Interviewer: A tryptophan sits among arginines and greasy side chains on the strands of our target, a transcriptional regulator from Gammaproteobacteria. Facing it is a nanobody, numbered sequentially rather than by an antibody scheme.

The target is: MIDSGHVQADAALARRLELPEGAEVYRIRRLRFIDGRAVLYCEHYLNPAYFAGILDADLTQSLTALYAERYGIRYGRVRFDMLPTLLPQEAATMLKVTYGSPSLFITRVNRDQHDRVIDCDLEYWRYDALHIDVEAVANDEG

The starting nanobody is: QVQLQESGGGLVQPGGSLRLSCAASGTIDYDDVLGWYRQAPGKERELVASILSIGITKYAESVEGRFTISRDNVKNTLYLQMNSLKPEDTAMYYCRDIFRNSWGQGTQVTVSS

Computed backbone of the complex, before any changes:
Amino acid sequence: MIDSGHVQADAALARRLELPEGAEVYRIRRLRFIDGRAVLYCEHYLNPAYFAGILDADLTQSLTALYAERYGIRYGRVRFDMLPTLLPQEAATMLKVTYGSPSLFITRVNRDQHDRVIDCDLEYWRYDALHIDVEAVANDEG
Amino acid sequence: QVQLQESGGGLVQPGGSLRLSCAASGTIDYDDVLGWYRQAPGKERELVASILSIGITKYAESVEGRFTISRDNVKNTLYLQMNSLKPEDTAMYYCRDIFRNSWGQGTQVTVSS
């Protein structure tokens, strides 16, 4: 857990959240570790219409559990975008790597059980923490 | 609360194969990382392989090319296919929900003639 607060959504974030540009949203910033090594810098952007009062909660716990228990919100479908990128300065500092180091940038646009867009996650993964292995099958996907 | 239960360990000859399974009960965070760890006698636990819900993986160098991690999000089950097993792969193998720091009880893999 790094911090949380209010921010104004830029054009790209606003489109992802289906909100007007400049809309005020919640931001929760986390740093995630595998065996003591920081591997993921994450920014969670929440639509305040669905999460009133969440910034006063314990944000060190599972956010998925918090959403379900306090707000009755369960994830439905999700859209992922994955893009190789260079780490911005803040993410590089948090991950203890050189500014501009390679990263896998993943965006997640999450919908709830009623197909409403509720949050958007921006994930900056250290490039050496992941390996993309894609296998396609010609059958029904479960 | 998530509970993790491993199975599929056993005794196998060098060069053999085993498939470990880890059944999860409860809710796993969609953005979480699941992994297999192992601990040989007198050694610290080490990460063997990890996987995200969208199938992105990572392997320890010592097992790359021989082990394959996978997950079935419908059955909420994590797998480790272990091929070309060596005596140095002998260890207790643990399933973990890494960001939640939840561990299974372990399953023993013994590679010996």
């Amino acid at each position: 857990m790094i911090d949380s607060g209010h921010v104004q959504a830029d054009a790209a974030l606003a489109r992802r959240l289906e909100l007007p540009e400049g809309a005020e949203v919640y931001r929760i910033r986390r740093l995630r570790f595998i065996d003591g090594r920081a591997v993921l810098y994450c920014e969670h952007y929440l639509n305040p219409a669905y999460f009133a009062g969440i910034l006063d909660a314990d944000l060190t716990q599972s956010l998925t559990a918090l959403y379900a228990e306090r707000y009755g919100i369960r994830y439905g479908r999700v859209r992922f975008d994955m893009l190789p990128t260079l780490l911005p300065q803040e993410a590089a500092t948090m991950l203890k790597v050189t500014y501009g180091s390679p990263s896998l940038f993943i965006t997640r646009v999450n919908r709830d059980q009623h197909d409403r867009v509720i949050d958007c996650d921006l994930e900056y993964w250290r490039y050496d923490a992941l390996h993309i292995d894609v296998e396609a099958v010609a059958n029904d996907e479960g | 609360q998530v509970q993790l239960q491993e199975s599929g360990g056993g005794l196998v000859q060098p060069g053999g194969s085993l498939r470990l399974s880890c059944a999860a009960s409860g809710t796993i965070d969609y953005d979480d990382v699941l992994g297999w760890y192992r601990q040989a006698p007198g050694k610290e636990r080490e990460l063997v392989a990890s996987i995200l819900s969208i199938g992105i993986t990572k392997y320890a160098e010592s097992v790359e090319g021989r082990f394959t991690i996978s997950r079935d999000n419908v059955k909420n089950t994590l797998y480790l296919q272990m091929n070309s097993l060596k005596p140095e792969d002998t260890a207790m193998y643990y399933c973990r929900d890494i960001f939640r720091n939840s561990w299974g009880q372990g399953t023993q893999v013994t590679v010996s003639s």

What kind of evidence do we have?

Designer: Every structure and every change in binding here is computed, and none is measured. Each mutant is compared with the baseline, the best design so far. Swaps are always in the nanobody, and the residues they touch are the target's.

Interviewer: Take Ile54→Glu + Ile56→Leu + Lys58→Val + Arg100→Thr. In CDR2, Ile54 touches Phe80, Ile56 touches Leu130 and Ile132, and Lys58 hydrogen-bonds to Asp128's backbone. In CDR3, Arg100 grazes Ser62.

Designer: Predicted binding is reduced, and no reliable pose emerges. A charge beside Phe80 may be costly, but the swaps can't be separated.

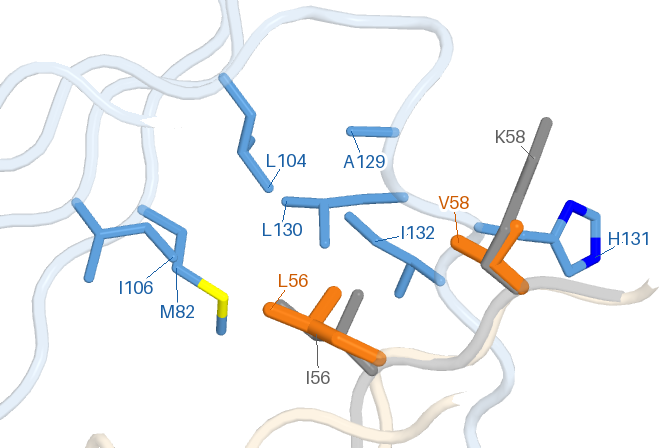
Ile56→Leu and Lys58→Val near target Leu130 and Ile132, with old side chains gray, new ones orange and target residues blue. In every panel, a dashed line is a polar contact in that particular model; a bond that most other predictions lack is treated as absent in the text.

Interviewer: What about Lys58→Val + Phe99→Asn? Phe99, in CDR3, lies against Arg32, Leu40 and that tryptophan, Trp125.

Designer: Predicted affinity falls, leaving the pose uncertain. A small amide probably can't cover the surface that the ring does.

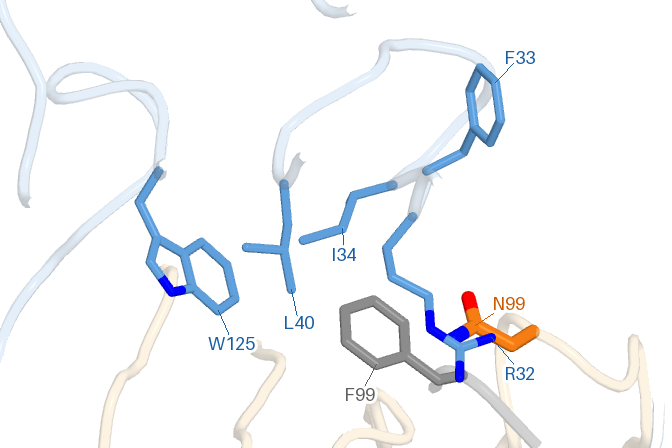
Phe99→Asn near target Arg32, Leu40 and Trp125.

Interviewer: And Tyr30→Glu + Asp31→Trp + Ile56→Met + Phe99→Leu? In CDR1, Tyr30 rests on Tyr75, and Asp31 sits near the like-charged Glu123.

Designer: This is predicted to destabilize the complex, with no dependable placement. Leucine keeps position 99 greasy, but may lack the ring's breadth.

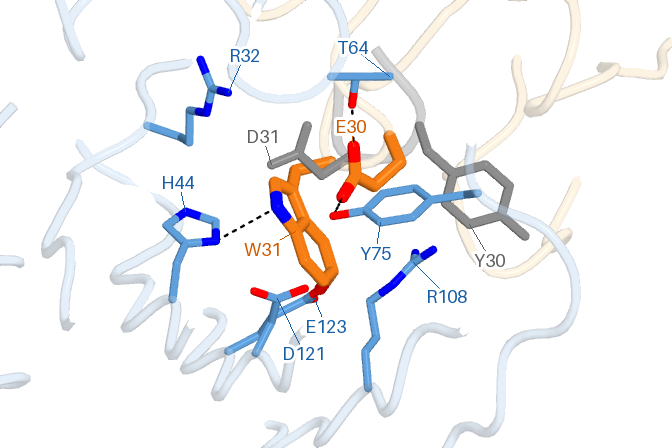
Tyr30→Glu and Asp31→Trp near target Tyr75 and Glu123.

Interviewer: Consider Asp29→Gln + Tyr30→Asp + Asp31→Leu + Phe99→Gln. Asp29, in CDR1, hydrogen-bonds to Ser62.

Designer: Predicted binding is reduced and the docking is unclear. Any relief of repulsion at Glu123 may be outweighed by losing both aromatic rings.

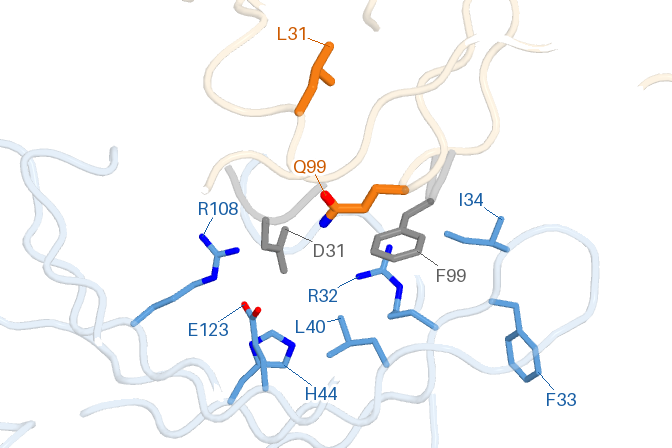
Phe99→Gln and Asp31→Leu near target Arg32, Leu40 and Glu123.

Interviewer: How about Thr27→Ile + Tyr30→Gln + Leu52→Gly + Arg100→Ile? Thr27, in CDR1, brushes Thr64, while Leu52, in CDR2, contacts Trp125 and Leu130.

Designer: Predicted affinity rises, and this becomes the baseline. Ile27 settles against helical Thr64 and Ala65, Gln30 keeps Tyr75, Gly52 has no steady partner, and Ile100 skims Arg32. The nanobody's Asp29 gains a salt bridge to target Arg30 and hydrogen bonds to the Leu63 and Thr64 backbone. Better seating of CDR1 may explain the gain, though no single swap can claim it.

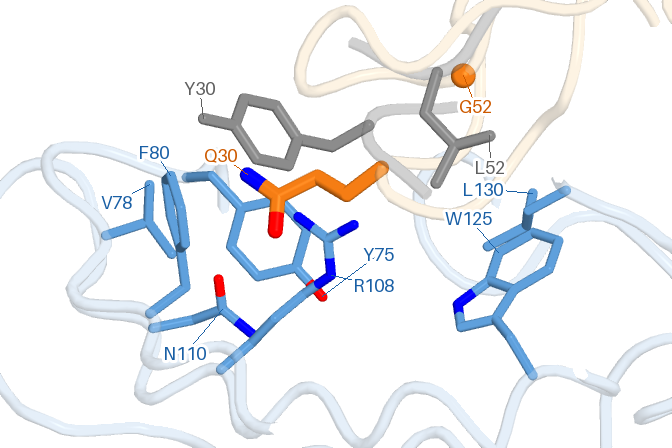
Tyr30→Gln and Leu52→Gly near target Tyr75, Trp125 and Leu130.

Interviewer: What of Asp31→Gly + Phe99→His? Asp31 still neighbors Glu123, and Phe99 now also reaches Phe33 and Val39.

Designer: Predicted binding is sharply reduced, without a credible pose. Histidine is aromatic, but perhaps too polar for this patch.

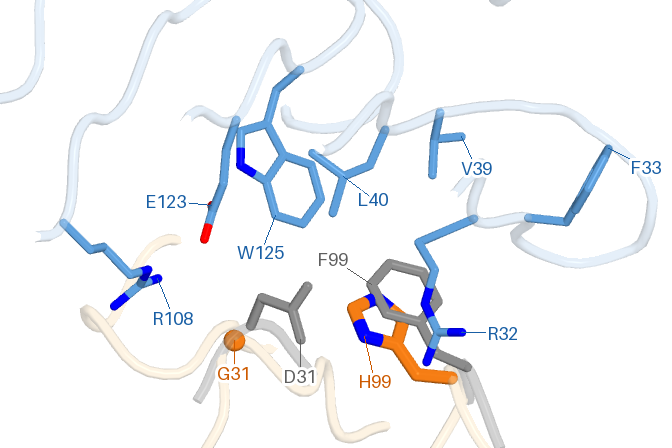
Phe99→His and Asp31→Gly near target Phe33, Glu123 and Trp125.

Interviewer: And Asp31→Asn + Phe99→Ser, at those same contacts?

Designer: Predicted affinity falls steeply, and the model can't place the nanobody. Asparagine is a modest change, so I suspect the gap left by serine.

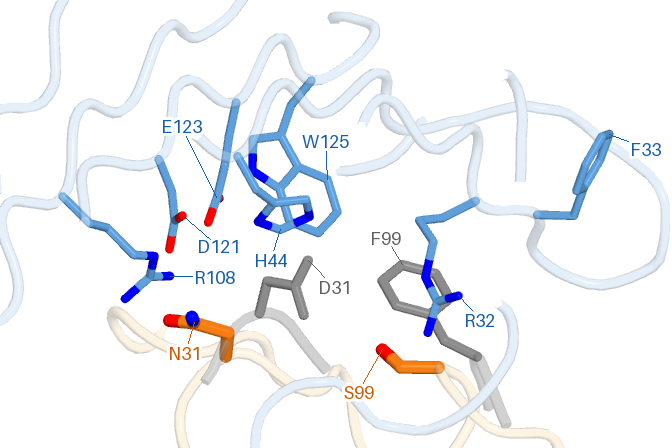
Phe99→Ser and Asp31→Asn near target Arg32, Glu123 and Trp125.

Interviewer: Take Ile54→Thr + Ile98→Phe. Ile54 now touches Phe80 and Met82, and Ile98, in CDR3, meets Ile34.

Designer: The pair is predicted to destabilize the complex greatly, and no clear pose remains. A hydroxyl may suit the greasy patch poorly, or the ring may crowd Ile34.

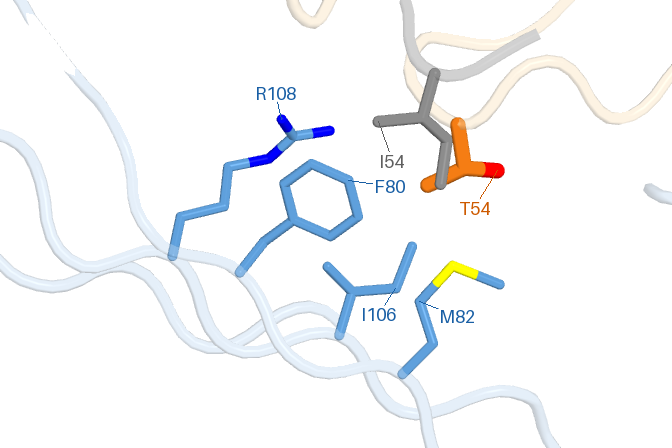
Ile54→Thr near target Phe80, Met82 and Ile106.

Interviewer: What about Lys58→Glu + Phe99→Glu? Lys58 now lies near the like-charged Arg37, with Phe99 still on its patch.

Designer: Predicted binding is greatly reduced, with the pose unresolved. Reversing the charge near Arg37 looks sensible, but burying a carboxylate at 99 would probably cost more.

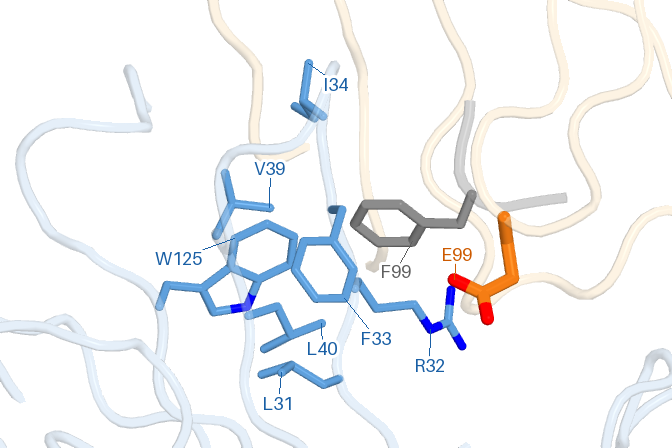
Phe99→Glu near target Arg32, Leu40 and Trp125.

Interviewer: Then Val33→Asp + Phe99→Trp? Val33, in CDR1, shares Trp125 with Phe99.

Designer: Predicted affinity falls a long way, and no arrangement is convincing. The larger ring may not fit, or aspartate may spoil the nonpolar contact with Trp125.

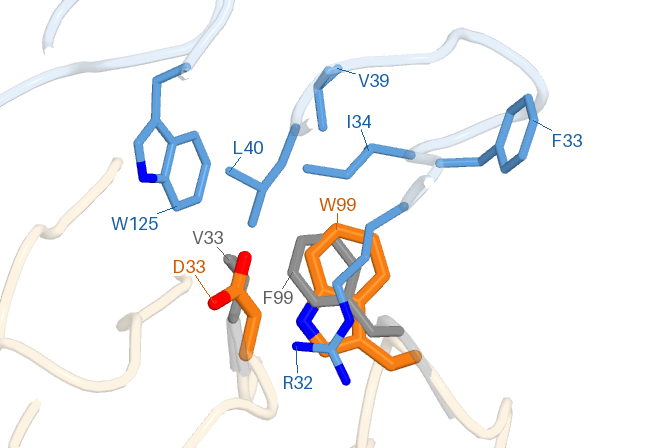
Phe99→Trp and Val33→Asp near target Leu40 and Trp125.

Interviewer: Consider Ile54→Val + Ile98→Leu, at the contacts with Phe80, Met82 and Ile34.

Designer: Predicted binding is improved, so both swaps join the baseline. Val54 keeps its partners and adds Ile106, while Leu98 stays on Ile34. Aliphatic shapes may fit more snugly here, despite lost hydrogen bonds from nanobody Asp29 to Ser62 and the Thr64 backbone, and from framework Tyr37 to target Asp35.

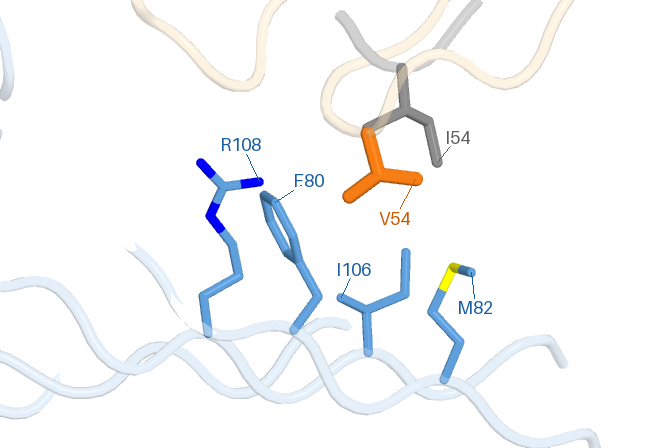
Ile54→Val near target Phe80, Met82 and Ile106.

Interviewer: And Asp32→Trp + Val33→Phe? The nanobody's Asp32, in CDR1, forms a salt bridge with target Arg32, and Val33 touches Trp125.

Designer: That is predicted to destabilize the complex severely, with no trustworthy pose. The bridging charge is gone, and adjacent bulky rings probably crowd the loop.

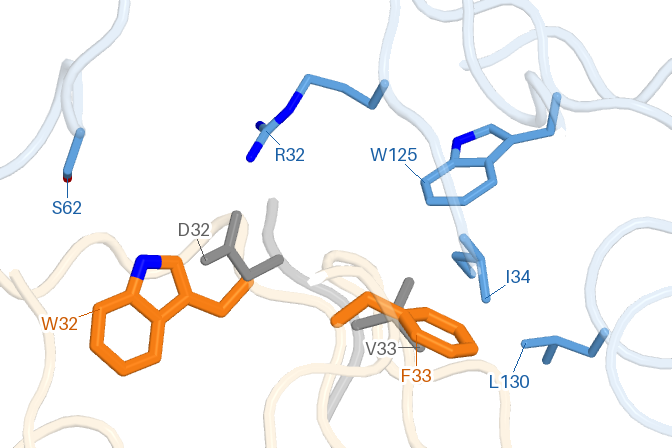
Val33→Phe and Asp32→Trp near target Arg32 and Trp125.

Interviewer: How about Asp29→Glu + Ser53→Gly? Asp29 pairs with Arg30 and hydrogen-bonds to Thr64 and Leu63's backbone. Ser53, in CDR2, lightly touches Arg108, Glu123 and Trp125.

Designer: Predicted affinity falls. Glu29 keeps those hydrogen bonds and adds one to Ser62, but misses the salt bridge, and nanobody Gln30 loses a backbone hydrogen bond to Thr64. Gly53 only grazes Arg108. Glutamate's extra length may misplace the charge.

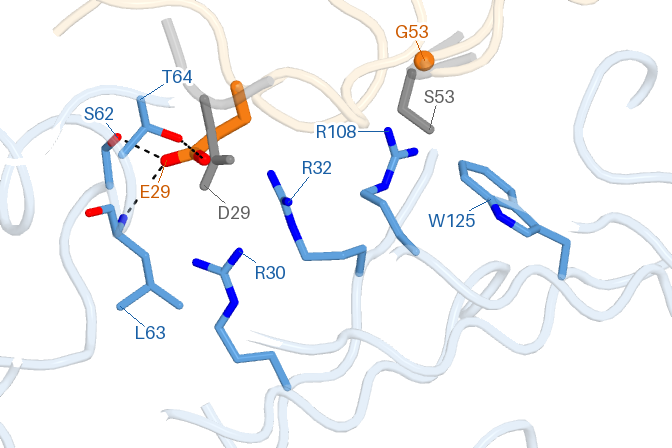
Asp29→Glu and Ser53→Gly near target Arg30, Thr64 and Arg108.

Interviewer: And Ile27→Leu + Asp29→Glu, where Ile27 rests on Thr64 and Ala65?

Designer: Here predicted binding is heavily reduced, and the pose becomes doubtful. Glu29 allowed a pose alongside Gly53, so leucine's different branching may add to the damage.

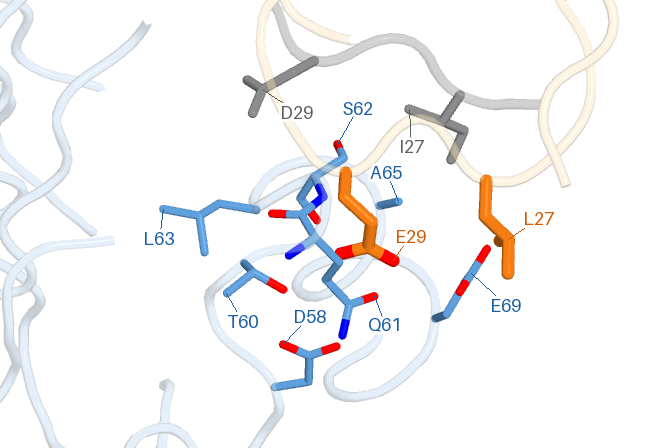
Asp29→Glu and Ile27→Leu near target Ser62, Leu63 and Ala65.

Interviewer: Take Asp31→Pro + Lys58→Ile. Asp31 now has salt bridges to Arg30 and Arg32 but remains near Glu123, and Lys58 leans on Leu130.

Designer: The mutant is predicted to stabilize the complex and becomes the baseline. Pro31 nestles against Leu40, Glu123 and Trp125, while Ile58 touches Leu130 and His131. Nanobody Asp29 picks up target Arg32 as nanobody Asp32 lets go, and regains the Thr64 backbone. Nanobody Gln30 trades a hydrogen bond to Asn110 for a backbone one to Arg30. Proline removes a repulsion and may stiffen CDR1, though Ile58 could contribute too.

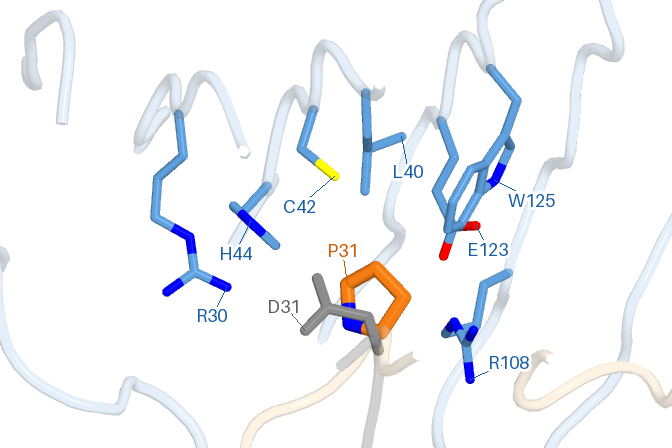
Asp31→Pro near target Leu40, Glu123 and Trp125.

Interviewer: What of Leu98→Met + Phe99→Arg? Both old residues touch Ile34, and Phe99 still spans Arg32 and Trp125.

Designer: Predicted affinity falls drastically, with no settled pose. Arginine would put a positive charge on a greasy patch beside target Arg32, a likely mismatch.

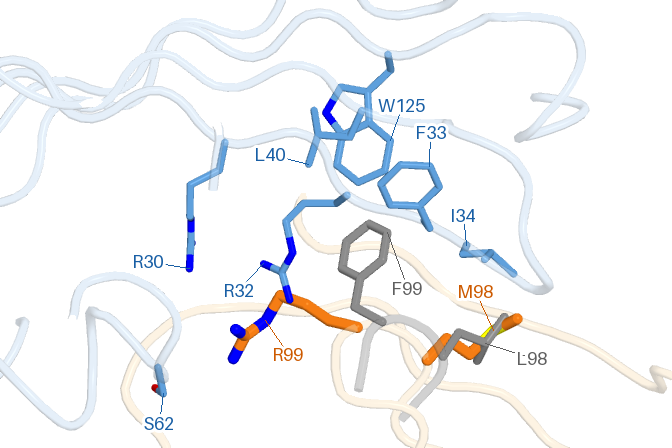
Phe99→Arg and Leu98→Met near target Arg32, Ile34 and Trp125.

Interviewer: Then Ile27→Thr + Ile28→Arg? Ile27 sits on Thr64 and Ala65, while Ile28 only brushes Thr64.

Designer: Predicted binding is much reduced, and the placement is unreliable. Threonine may give up packing on the helix, but the starting design docks with it, so arginine is also suspect.

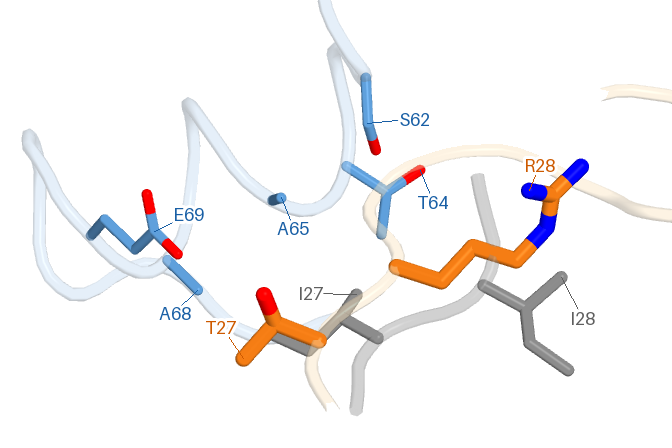
Ile27→Thr and Ile28→Arg near target Thr64 and Ala65.

Interviewer: And Val33→Ile + Ile100→Gly? Val33 contacts Trp125, and Ile100 skims Arg32.

Designer: Predicted affinity rises, and both swaps are kept. Ile33 stays on Trp125, Gly100 has no lasting contact, and nanobody Pro31 loses Leu40. The contacts don't explain this gain.

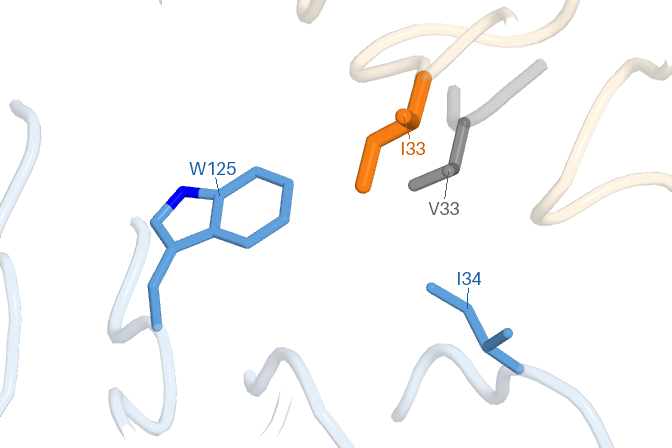
Val33→Ile near target Ile34 and Trp125.

Interviewer: Which design comes out best overall?

Designer: That last mutant, with a confidently modelled interface and predicted binding greatly improved over the start.

Its sequence is: QVQLQESGGGLVQPGGSLRLSCAASGIIDQPDILGWYRQAPGKERELVASIGSVGITIYAESVEGRFTISRDNVKNTLYLQMNSLKPEDTAMYYCRDLFGNSWGQGTQVTVSS

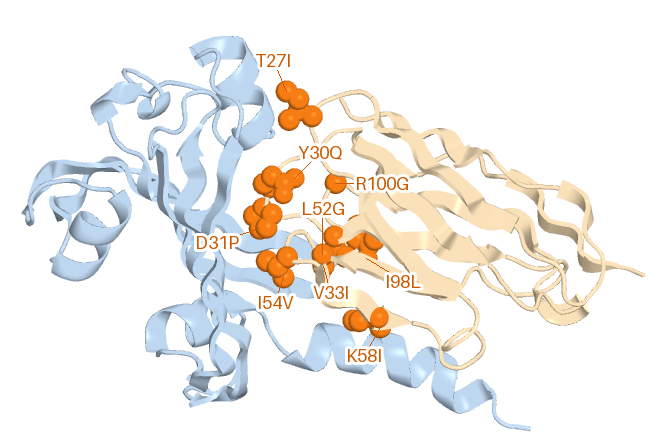
The whole final complex, with the target pale blue, the nanobody pale orange and side chains that differ from the start as orange spheres.

Interviewer: So what does this target want from a binder?

Designer: The predictions favor nonpolar cover around target Trp125, supplied by the nanobody's Phe99, Pro31 and Ile33. Every mutant replacing Phe99 loses its pose, although each carries other swaps too. They also favor aliphatic side chains at 54 against Phe80, Met82 and Ile106, at 98 against Ile34, at 58 against Leu130, and at 27 against Thr64 and Ala65.

The polar anchors are the nanobody's short Asp29, reaching target Arg30, Arg32 and the Leu63 and Thr64 backbone, its Arg96, paired with target Asp35, and its Ser53, hydrogen-bonded to target Arg108. Positions 52 and 100 can do without side chains. The predictions argue against replacing Phe99, lengthening Asp29, putting polar groups at 33 or 54, and forcing bulky rings into 32, 33 or 98.